Mutations in a nanobody modelled against ParE

The nanobody covered a surface of the plasmid stabilization system protein ParE made up of the N-terminal strand and two helices, where exposed hydrophobic side chains lay among acidic ones. All structures and binding effects described here, however plausible, were computed and not measured.

Target sequence: MYRISITAQAQAEADAAYAWMYEHISPIFAEKWYQQLFENIETLTRHPNRCPIASESHKFPVEIRELLYGRSKHSKHRILFTVADDVVQILYVRHTARDEEES

Starting nanobody: QVQLQESGGGLVQAGGSLRLTCALSERPGRHYSMGWFRQPPGKEREFVASLRARDGSTHYTDSVKGRFTISRDNAENTLYLQMNSLKTEDTAVYYCAAIDPFSRVREDTVHYWGQGTQVTVSS

Backbone model:
Amino acid sequence: MYRISITAQAQAEADAAYAWMYEHISPIFAEKWYQQLFENIETLTRHPNRCPIASESHKFPVEIRELLYGRSKHSKHRILFTVADDVVQILYVRHTARDEEES
Amino acid sequence: QVQLQESGGGLVQAGGSLRLTCALSERPGRHYSMGWFRQPPGKEREFVASLRARDGSTHYTDSVKGRFTISRDNAENTLYLQMNSLKTEDTAVYYCAAIDPFSRVREDTVHYWGQGTQVTVSS
């Protein structure tokens, strides 16, 4: 089983997405999205290499994989992570439409 | 963005009690593991207590076991530190800390820090 480590950047991005959904969708939606985000991240404790390599992985010094998570177009996010030894490090939590265009 | 604000510090005589409060500004705070750290005068900041978000388990540094109790109120997004039988060695600036639910509690794993509240224990 792998251990999970969440970077400060990933945590900040998750919190920003929550805040946006809270204000622009609903408090109930935002709360469910946030809870389920961590449930999805927890699935990476097993078989994290099942997730495909991210399209922008070559731009990083390490191999980056992605796990897609979302309930709707407003909540569709990529969980970007790397695996080293027995640790899955969560690097980013980014909205799908925005993040593919920048790297 | 999560903001942490401590309160409840002050001057108290040895043997007395204080209750520190940490208000979390944002709704996702209930998903964090939370902790208290303290910085005694002239020393490095050190771990005091933690509360794990997922199972509610608590951990304490040895010097405060039996005297301090960490707790939280999920409805109020508030973390508490009940400090009983205070000693002069407990004098420090106390910091609230938010830690992701997966990391071990260490100063270098804290994502968000409070501003700190002074606790002074006089003899």

Residues were numbered sequentially along each chain, not by an antibody scheme. Initially, the nanobody's CDR1 loop lay against the helices, CDR2 reached ParE Glu42, and CDR3 spanned the strand and helices. Each step mutated the baseline, meaning the best design so far. Mutated residues always belong to the nanobody.

The first step combined Pro28Thr and His31Trp in CDR1. Proline had rested on ParE Tyr18 and Tyr34, and histidine on Tyr34 and Gln35. According to the prediction, the variant bound far better than the starting design, and it became the baseline. Both positions kept their partners, while Thr28 added a hydrogen bond to ParE Asp15 and Trp31 reached Phe38. Either addition may have outweighed the loss of nanobody Tyr112's contacts with ParE Gln11 and Asp15.

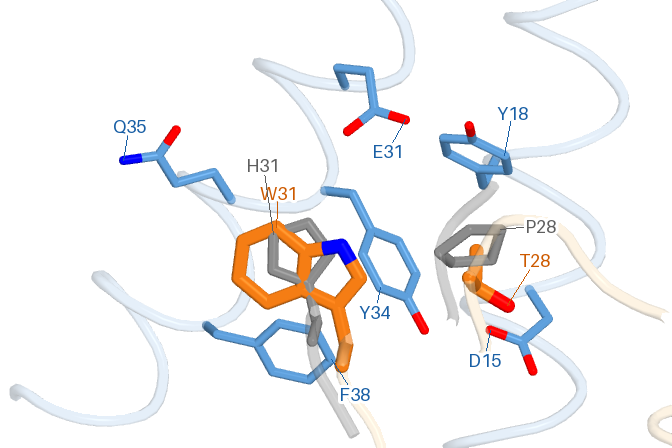
Pro28Thr and His31Trp near ParE Asp15, Tyr18, Tyr34 and Phe38, with old side chains gray, new ones orange and target residues blue. The close-ups each come from a single predicted structure, whose polar contacts are dashed; some don't hold up in repeat predictions, and the text doesn't count them.

Arg30Tyr in CDR1 and Phe102Lys in CDR3 came next. Arginine had formed a salt bridge with ParE Glu31, and phenylalanine had nestled among Ile4, Ile6, Phe38, Ile41 and Glu42. Against the baseline, the pair scored far worse in predicted binding. No reliable pose emerged. Placing a charge in a largely hydrophobic pocket was a likely cost, although the lost salt bridge could also have contributed.

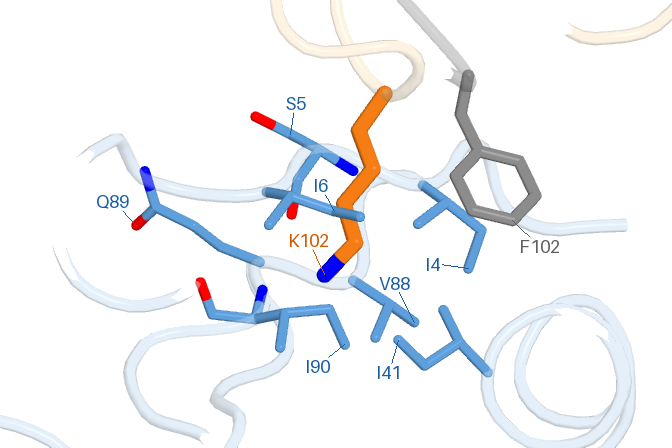
Phe102Lys overlaid on the baseline pose, near ParE Ile4, Ile6 and Ile41.

Tyr112Leu replaced a CDR3 residue that now only grazed ParE Ala8 and Ala12. Owing to this mutation, the modelled complex weakened. Leucine made no lasting contact, and nanobody Arg27 and His111 lost their packing on ParE Tyr18 and Thr7, respectively. The tyrosine may have helped position the loops.

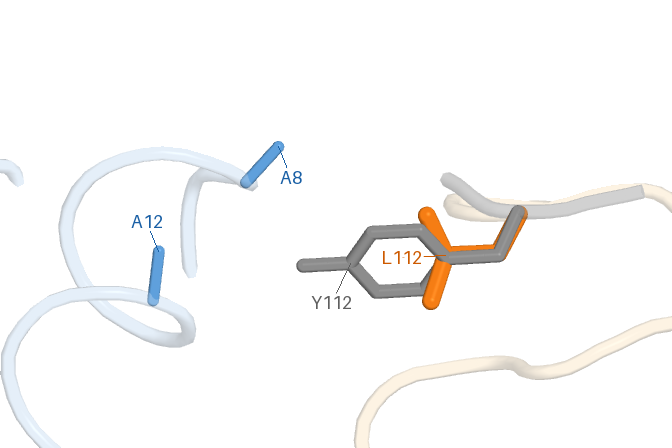
Tyr112Leu beside ParE Ala8 and Ala12.

Tyr32Asn, Arg54Asn and His111Asn altered all three loops. Tyrosine had touched ParE Gln11 and hydrogen-bonded to Asp15, arginine had paired with Glu42, and histidine had bonded to the Ile6 backbone beside Thr7 and Ala8. The variant was predicted to bind far worse than the baseline, and its placement was uncertain. Short, neutral asparagines probably could not maintain all these interactions, but their separate effects were unknown.

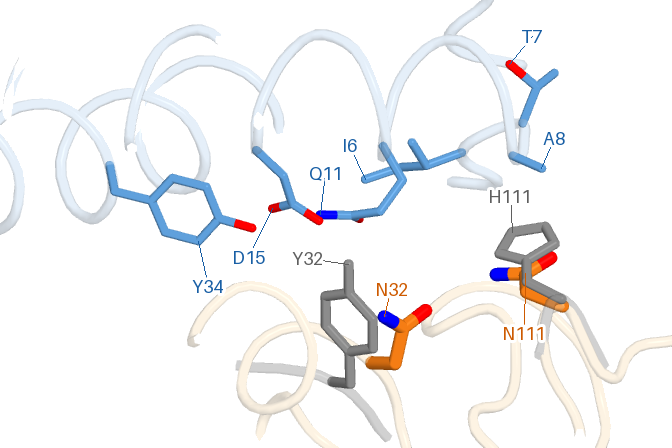
Tyr32Asn and His111Asn overlaid on the baseline pose, near ParE Ile6, Thr7, Gln11 and Asp15.

Another step joined Tyr32Met, Phe102Trp and Tyr112Met, changing the partner of ParE Gln11 and Asp15, the occupant of the hydrophobic pocket, and the residue beside Ala8. The computed comparison put this variant far below the baseline, with no dependable pose. Tryptophan may have been too bulky for the pocket, though neither methionine could be excluded as a cause.

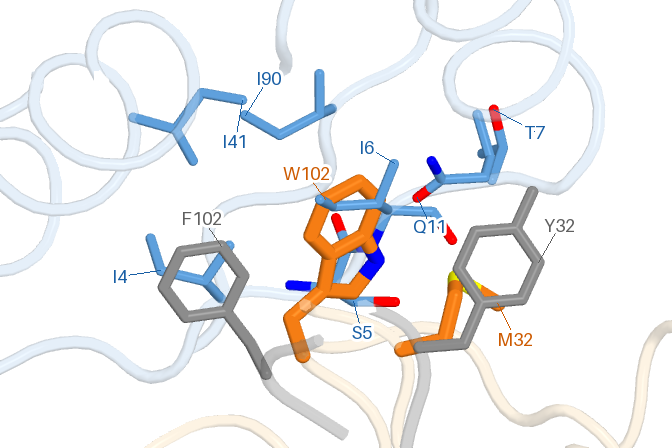
Tyr32Met and Phe102Trp overlaid on the baseline pose, near ParE Ile4, Ile6, Gln11 and Ile41.

Tyr32Leu alone then replaced the ring that touched ParE Gln11 and bonded to Asp15. With this mutation the modelled complex strengthened, giving a new baseline. Leucine packed on ParE Tyr34 instead. Nanobody Val2, Trp31 and Tyr112 gained contacts with ParE Asp15, Glu31 and Gln11, respectively, while Thr28 lost its hydrogen bond and Arg27 and His111 lost some packing. Hydrophobic contact and a resettling of the loops apparently compensated for the polar losses.

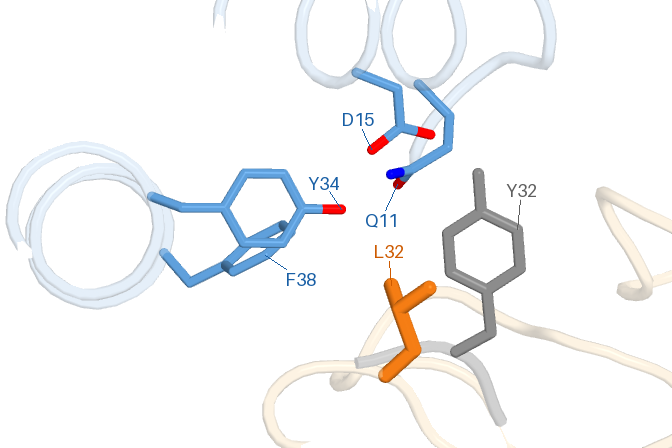
Tyr32Leu among ParE Gln11, Asp15, Tyr34 and Phe38.

Trp31Met exchanged the indole lying across ParE Glu31, Tyr34, Gln35 and Phe38 for a flexible chain. According to the prediction, binding was far worse than for the baseline. Methionine still reached all but Glu31, which suggested that a broad, rigid ring packed more effectively against these residues.

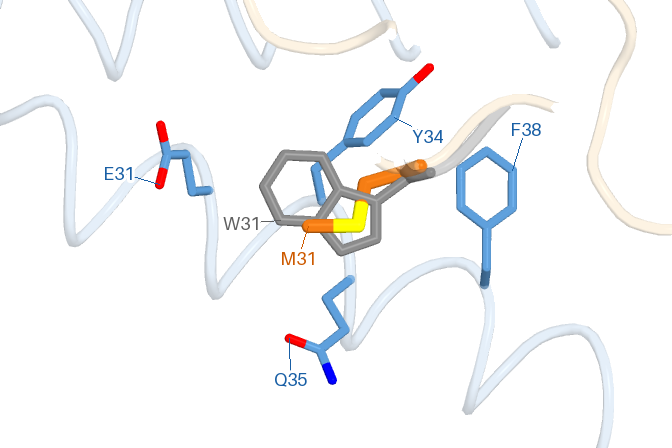
Trp31Met beside ParE Glu31, Tyr34, Gln35 and Phe38.

Asp100Met changed a CDR3 residue that rested on ParE Ile6. Relative to the baseline, computed binding was far worse, and the nanobody could not be placed with confidence. The modest original contact did not explain so large an effect. Aspartate may have shaped the loop or suited the exposed backbone of the target strand.

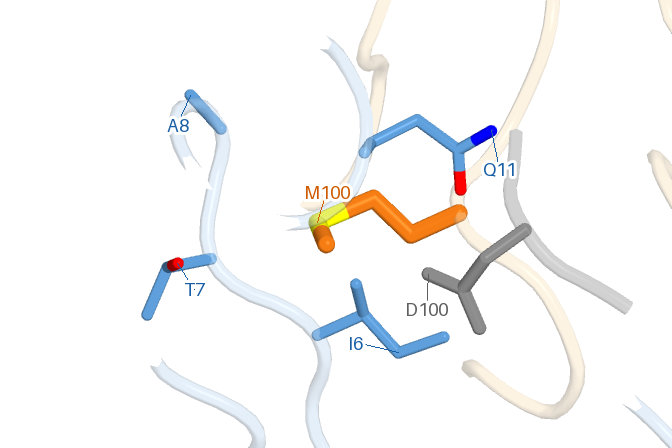
Asp100Met overlaid on the baseline pose, near ParE Ile6, Thr7, Ala8 and Gln11.

Thr28Pro and Trp31His restored the original residues while keeping Leu32. Threonine had been packing on ParE Tyr18 and Tyr34, and tryptophan on the patch from Glu31 to Phe38. Owing to the two reversions, the modelled complex weakened greatly. Proline kept the same partners, and histidine retained most and hydrogen-bonded to ParE Glu31. The contacts therefore explained little, although the result agreed with the first step.

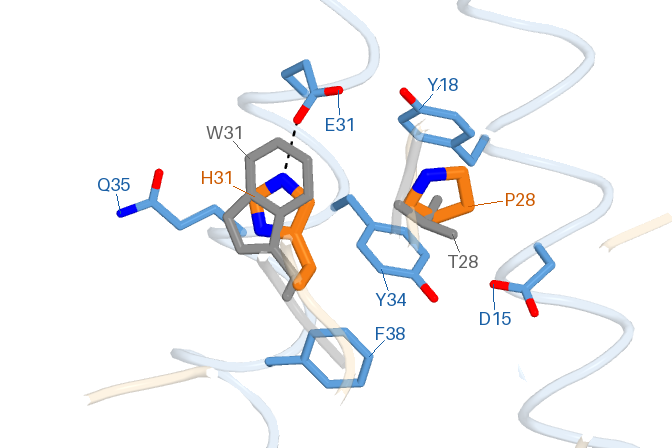
Thr28Pro and Trp31His near ParE Tyr18, Glu31, Tyr34 and Phe38.

Thr28Ser removed a methyl group from the residue against ParE Tyr18 and Tyr34. The variant was predicted to bind worse than the baseline. Serine touched both rings and made a backbone hydrogen bond to Tyr18, and nanobody Leu32 reached ParE Phe38. These gains did not account for the decline, which may have reflected looser packing or a more flexible loop.

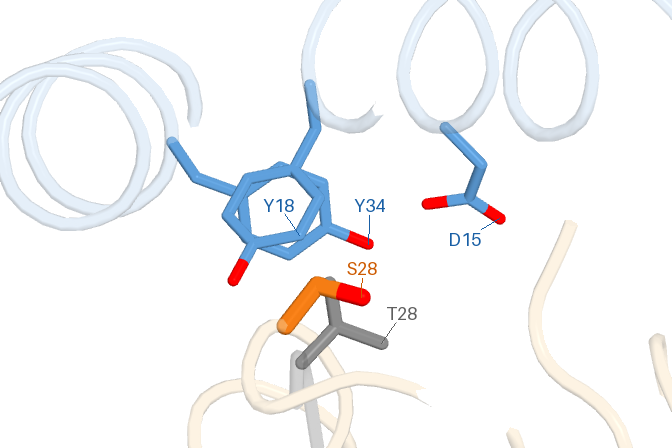
Thr28Ser beside ParE Asp15, Tyr18 and Tyr34.

Thr28Lys and Trp31Val changed the residues on ParE Tyr18 and Phe38, respectively, which both also touched Tyr34. Compared with the baseline, the pair fared far worse in the calculation and yielded no reliable pose. Lysine may have been too long for its site, or valine too small to cover the aromatic patch.

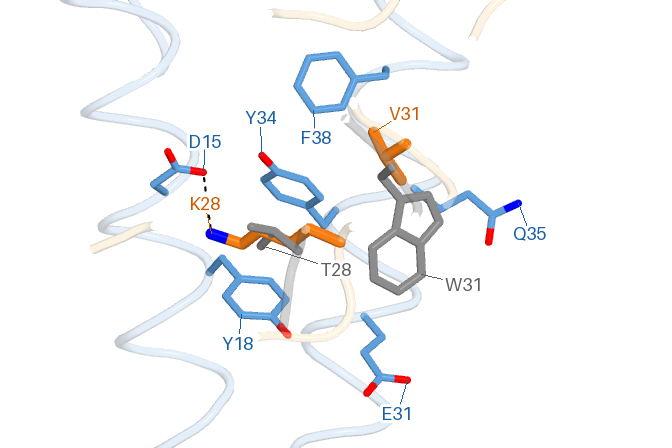
Thr28Lys and Trp31Val near ParE Tyr18, Tyr34, Gln35 and Phe38.

Trp31Tyr and Asp100Leu replaced the indole on that patch and the aspartate on ParE Ile6. Together they greatly weakened the predicted complex, leaving its geometry uncertain. Given the result with methionine at position 100, losing aspartate could have sufficed, so tyrosine at position 31 could not be judged.

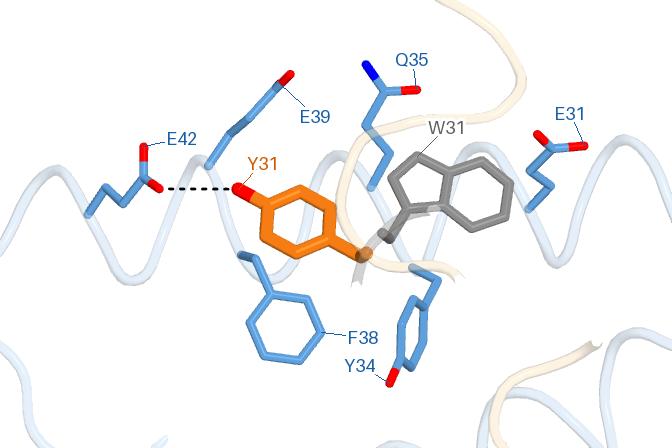
Trp31Tyr near ParE Glu31, Tyr34, Gln35 and Phe38.

Trp31Phe put a smaller ring in place of the indole spanning ParE Glu31, Tyr34, Gln35 and Phe38. According to the prediction, it bound about as well as the baseline, which was retained. Phenylalanine lost only Glu31, just as methionine had. Their different outcomes pointed to a large aromatic face as the useful feature, with the Glu31 contact dispensable.

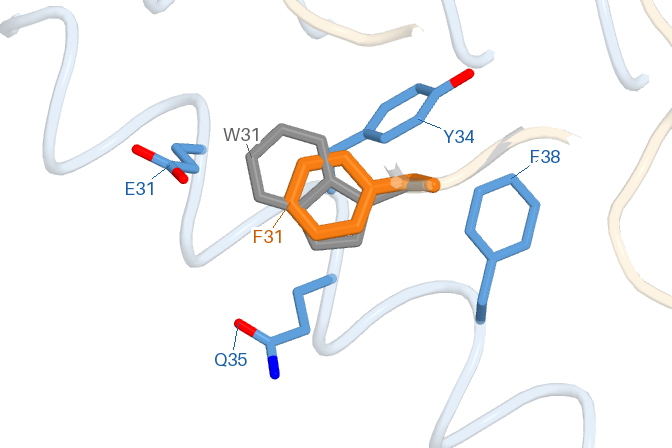
Trp31Phe beside ParE Glu31, Tyr34, Gln35 and Phe38.

Leu32Tyr was then combined with Pro101Tyr and Thr109Ser in CDR3. Leucine had touched ParE Tyr34, proline had touched Phe38, and threonine had no stable contact. Against the baseline, computed binding was better, and all three mutations were carried forward. Tyr32 regained ParE Gln11 and Asp15, Tyr101 packed on Phe38, and Ser109 remained off the target. Nanobody Thr28 recovered its hydrogen bond and Arg27 its contact with ParE Tyr18, although Val2, Trp31 and His111 lost contacts and Glu26 approached the like-charged ParE Asp15. Since leucine had earlier outperformed tyrosine at position 32, aromatic packing by Tyr101 was a plausible source of the gain, but it was not isolated.

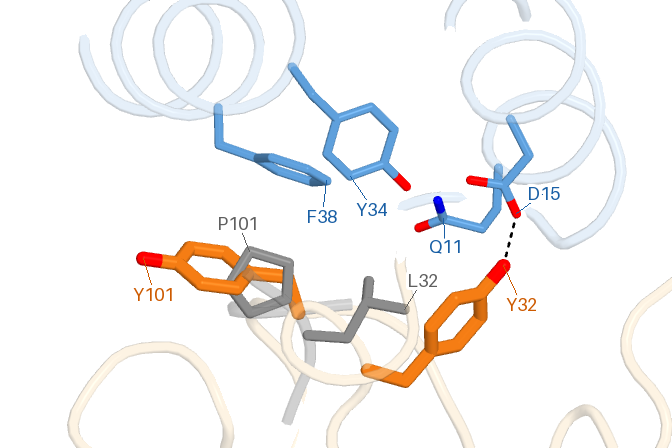
Leu32Tyr and Pro101Tyr near ParE Gln11, Asp15, Tyr34 and Phe38.

Thr28Val and His111Ile followed. Threonine had bonded to ParE Asp15 while touching Tyr18 and Tyr34, and histidine had rested on Thr7 and Ala8. Owing to the pair, the modelled complex weakened greatly. Valine kept the packing but had no hydroxyl for the hydrogen bond. Isoleucine made no steady contact, and nanobody Asp100 lost its hold on ParE Ser5 and the Ile6 backbone. Either site could have been responsible.

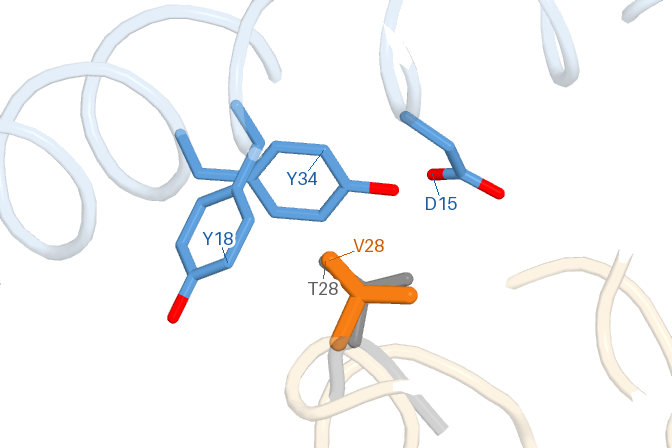
Thr28Val beside ParE Asp15, Tyr18 and Tyr34.

Asp100Ile, Tyr101His and Tyr112Phe all lay in CDR3. Aspartate had packed on ParE Ser5 and Ile6 and bonded to the Ile6 backbone, Tyr101 had touched Phe38, and Tyr112 had brushed Ala8. The variant was predicted to bind far worse than the baseline and had no trustworthy pose. This matched the other hydrophobic replacements of Asp100, though the accompanying mutations may have contributed.

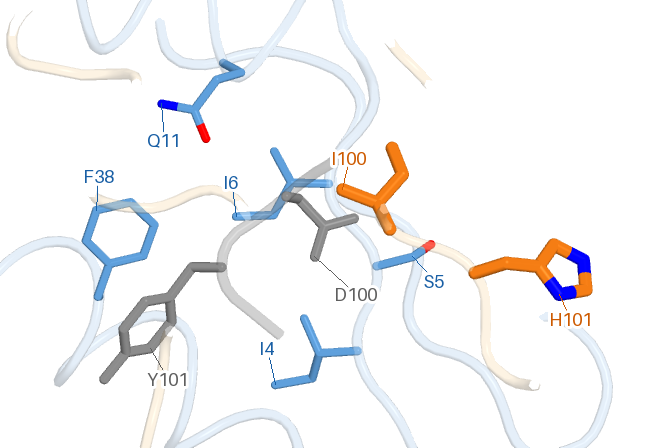
Asp100Ile and Tyr101His overlaid on the baseline pose, near ParE Ser5, Ile6 and Phe38.

The best design overall carried Pro28Thr, His31Trp, Pro101Tyr and Thr109Ser, with Tyr32 restored. Its interface was modelled with confidence, and its predicted binding was far better than at the start.

Final nanobody: QVQLQESGGGLVQAGGSLRLTCALSERTGRWYSMGWFRQPPGKEREFVASLRARDGSTHYTDSVKGRFTISRDNAENTLYLQMNSLKTEDTAVYYCAAIDYFSRVREDSVHYWGQGTQVTVSS

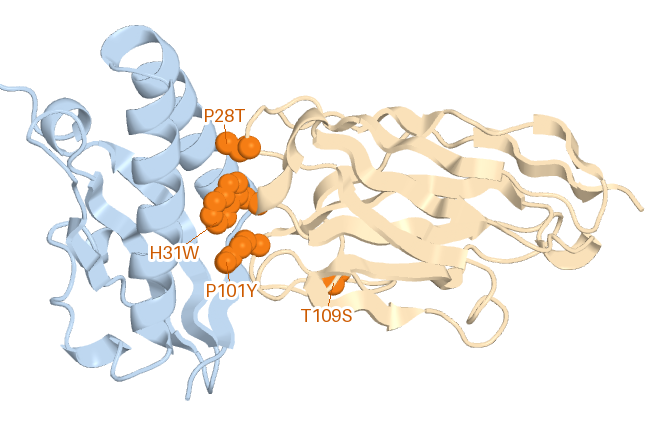
The final complex, with ParE pale blue, the nanobody pale orange, and side chains differing from the start as orange spheres.

The predictions favored a binder with tryptophan or phenylalanine at position 31, covering ParE Tyr34, Gln35 and Phe38, and threonine at 28, against Tyr18 and Tyr34 and within reach of Asp15. Position 32 accepted leucine or tyrosine, depending on its context. In CDR3 they favored aspartate at 100 beside the target strand and tyrosine over leucine at 112. The best model also had Tyr101 on ParE Phe38, Phe102 in the pocket lined by Ile4, Ile6 and Ile41, His111 along the start of the first helix, and Arg30 and Arg54 paired with ParE Glu31 and Glu42, though these positions were changed only in combinations. The clearest choices to avoid were methionine at 31, serine at 28 and hydrophobic replacements for Asp100, with less direct evidence against lysine or tryptophan at 102.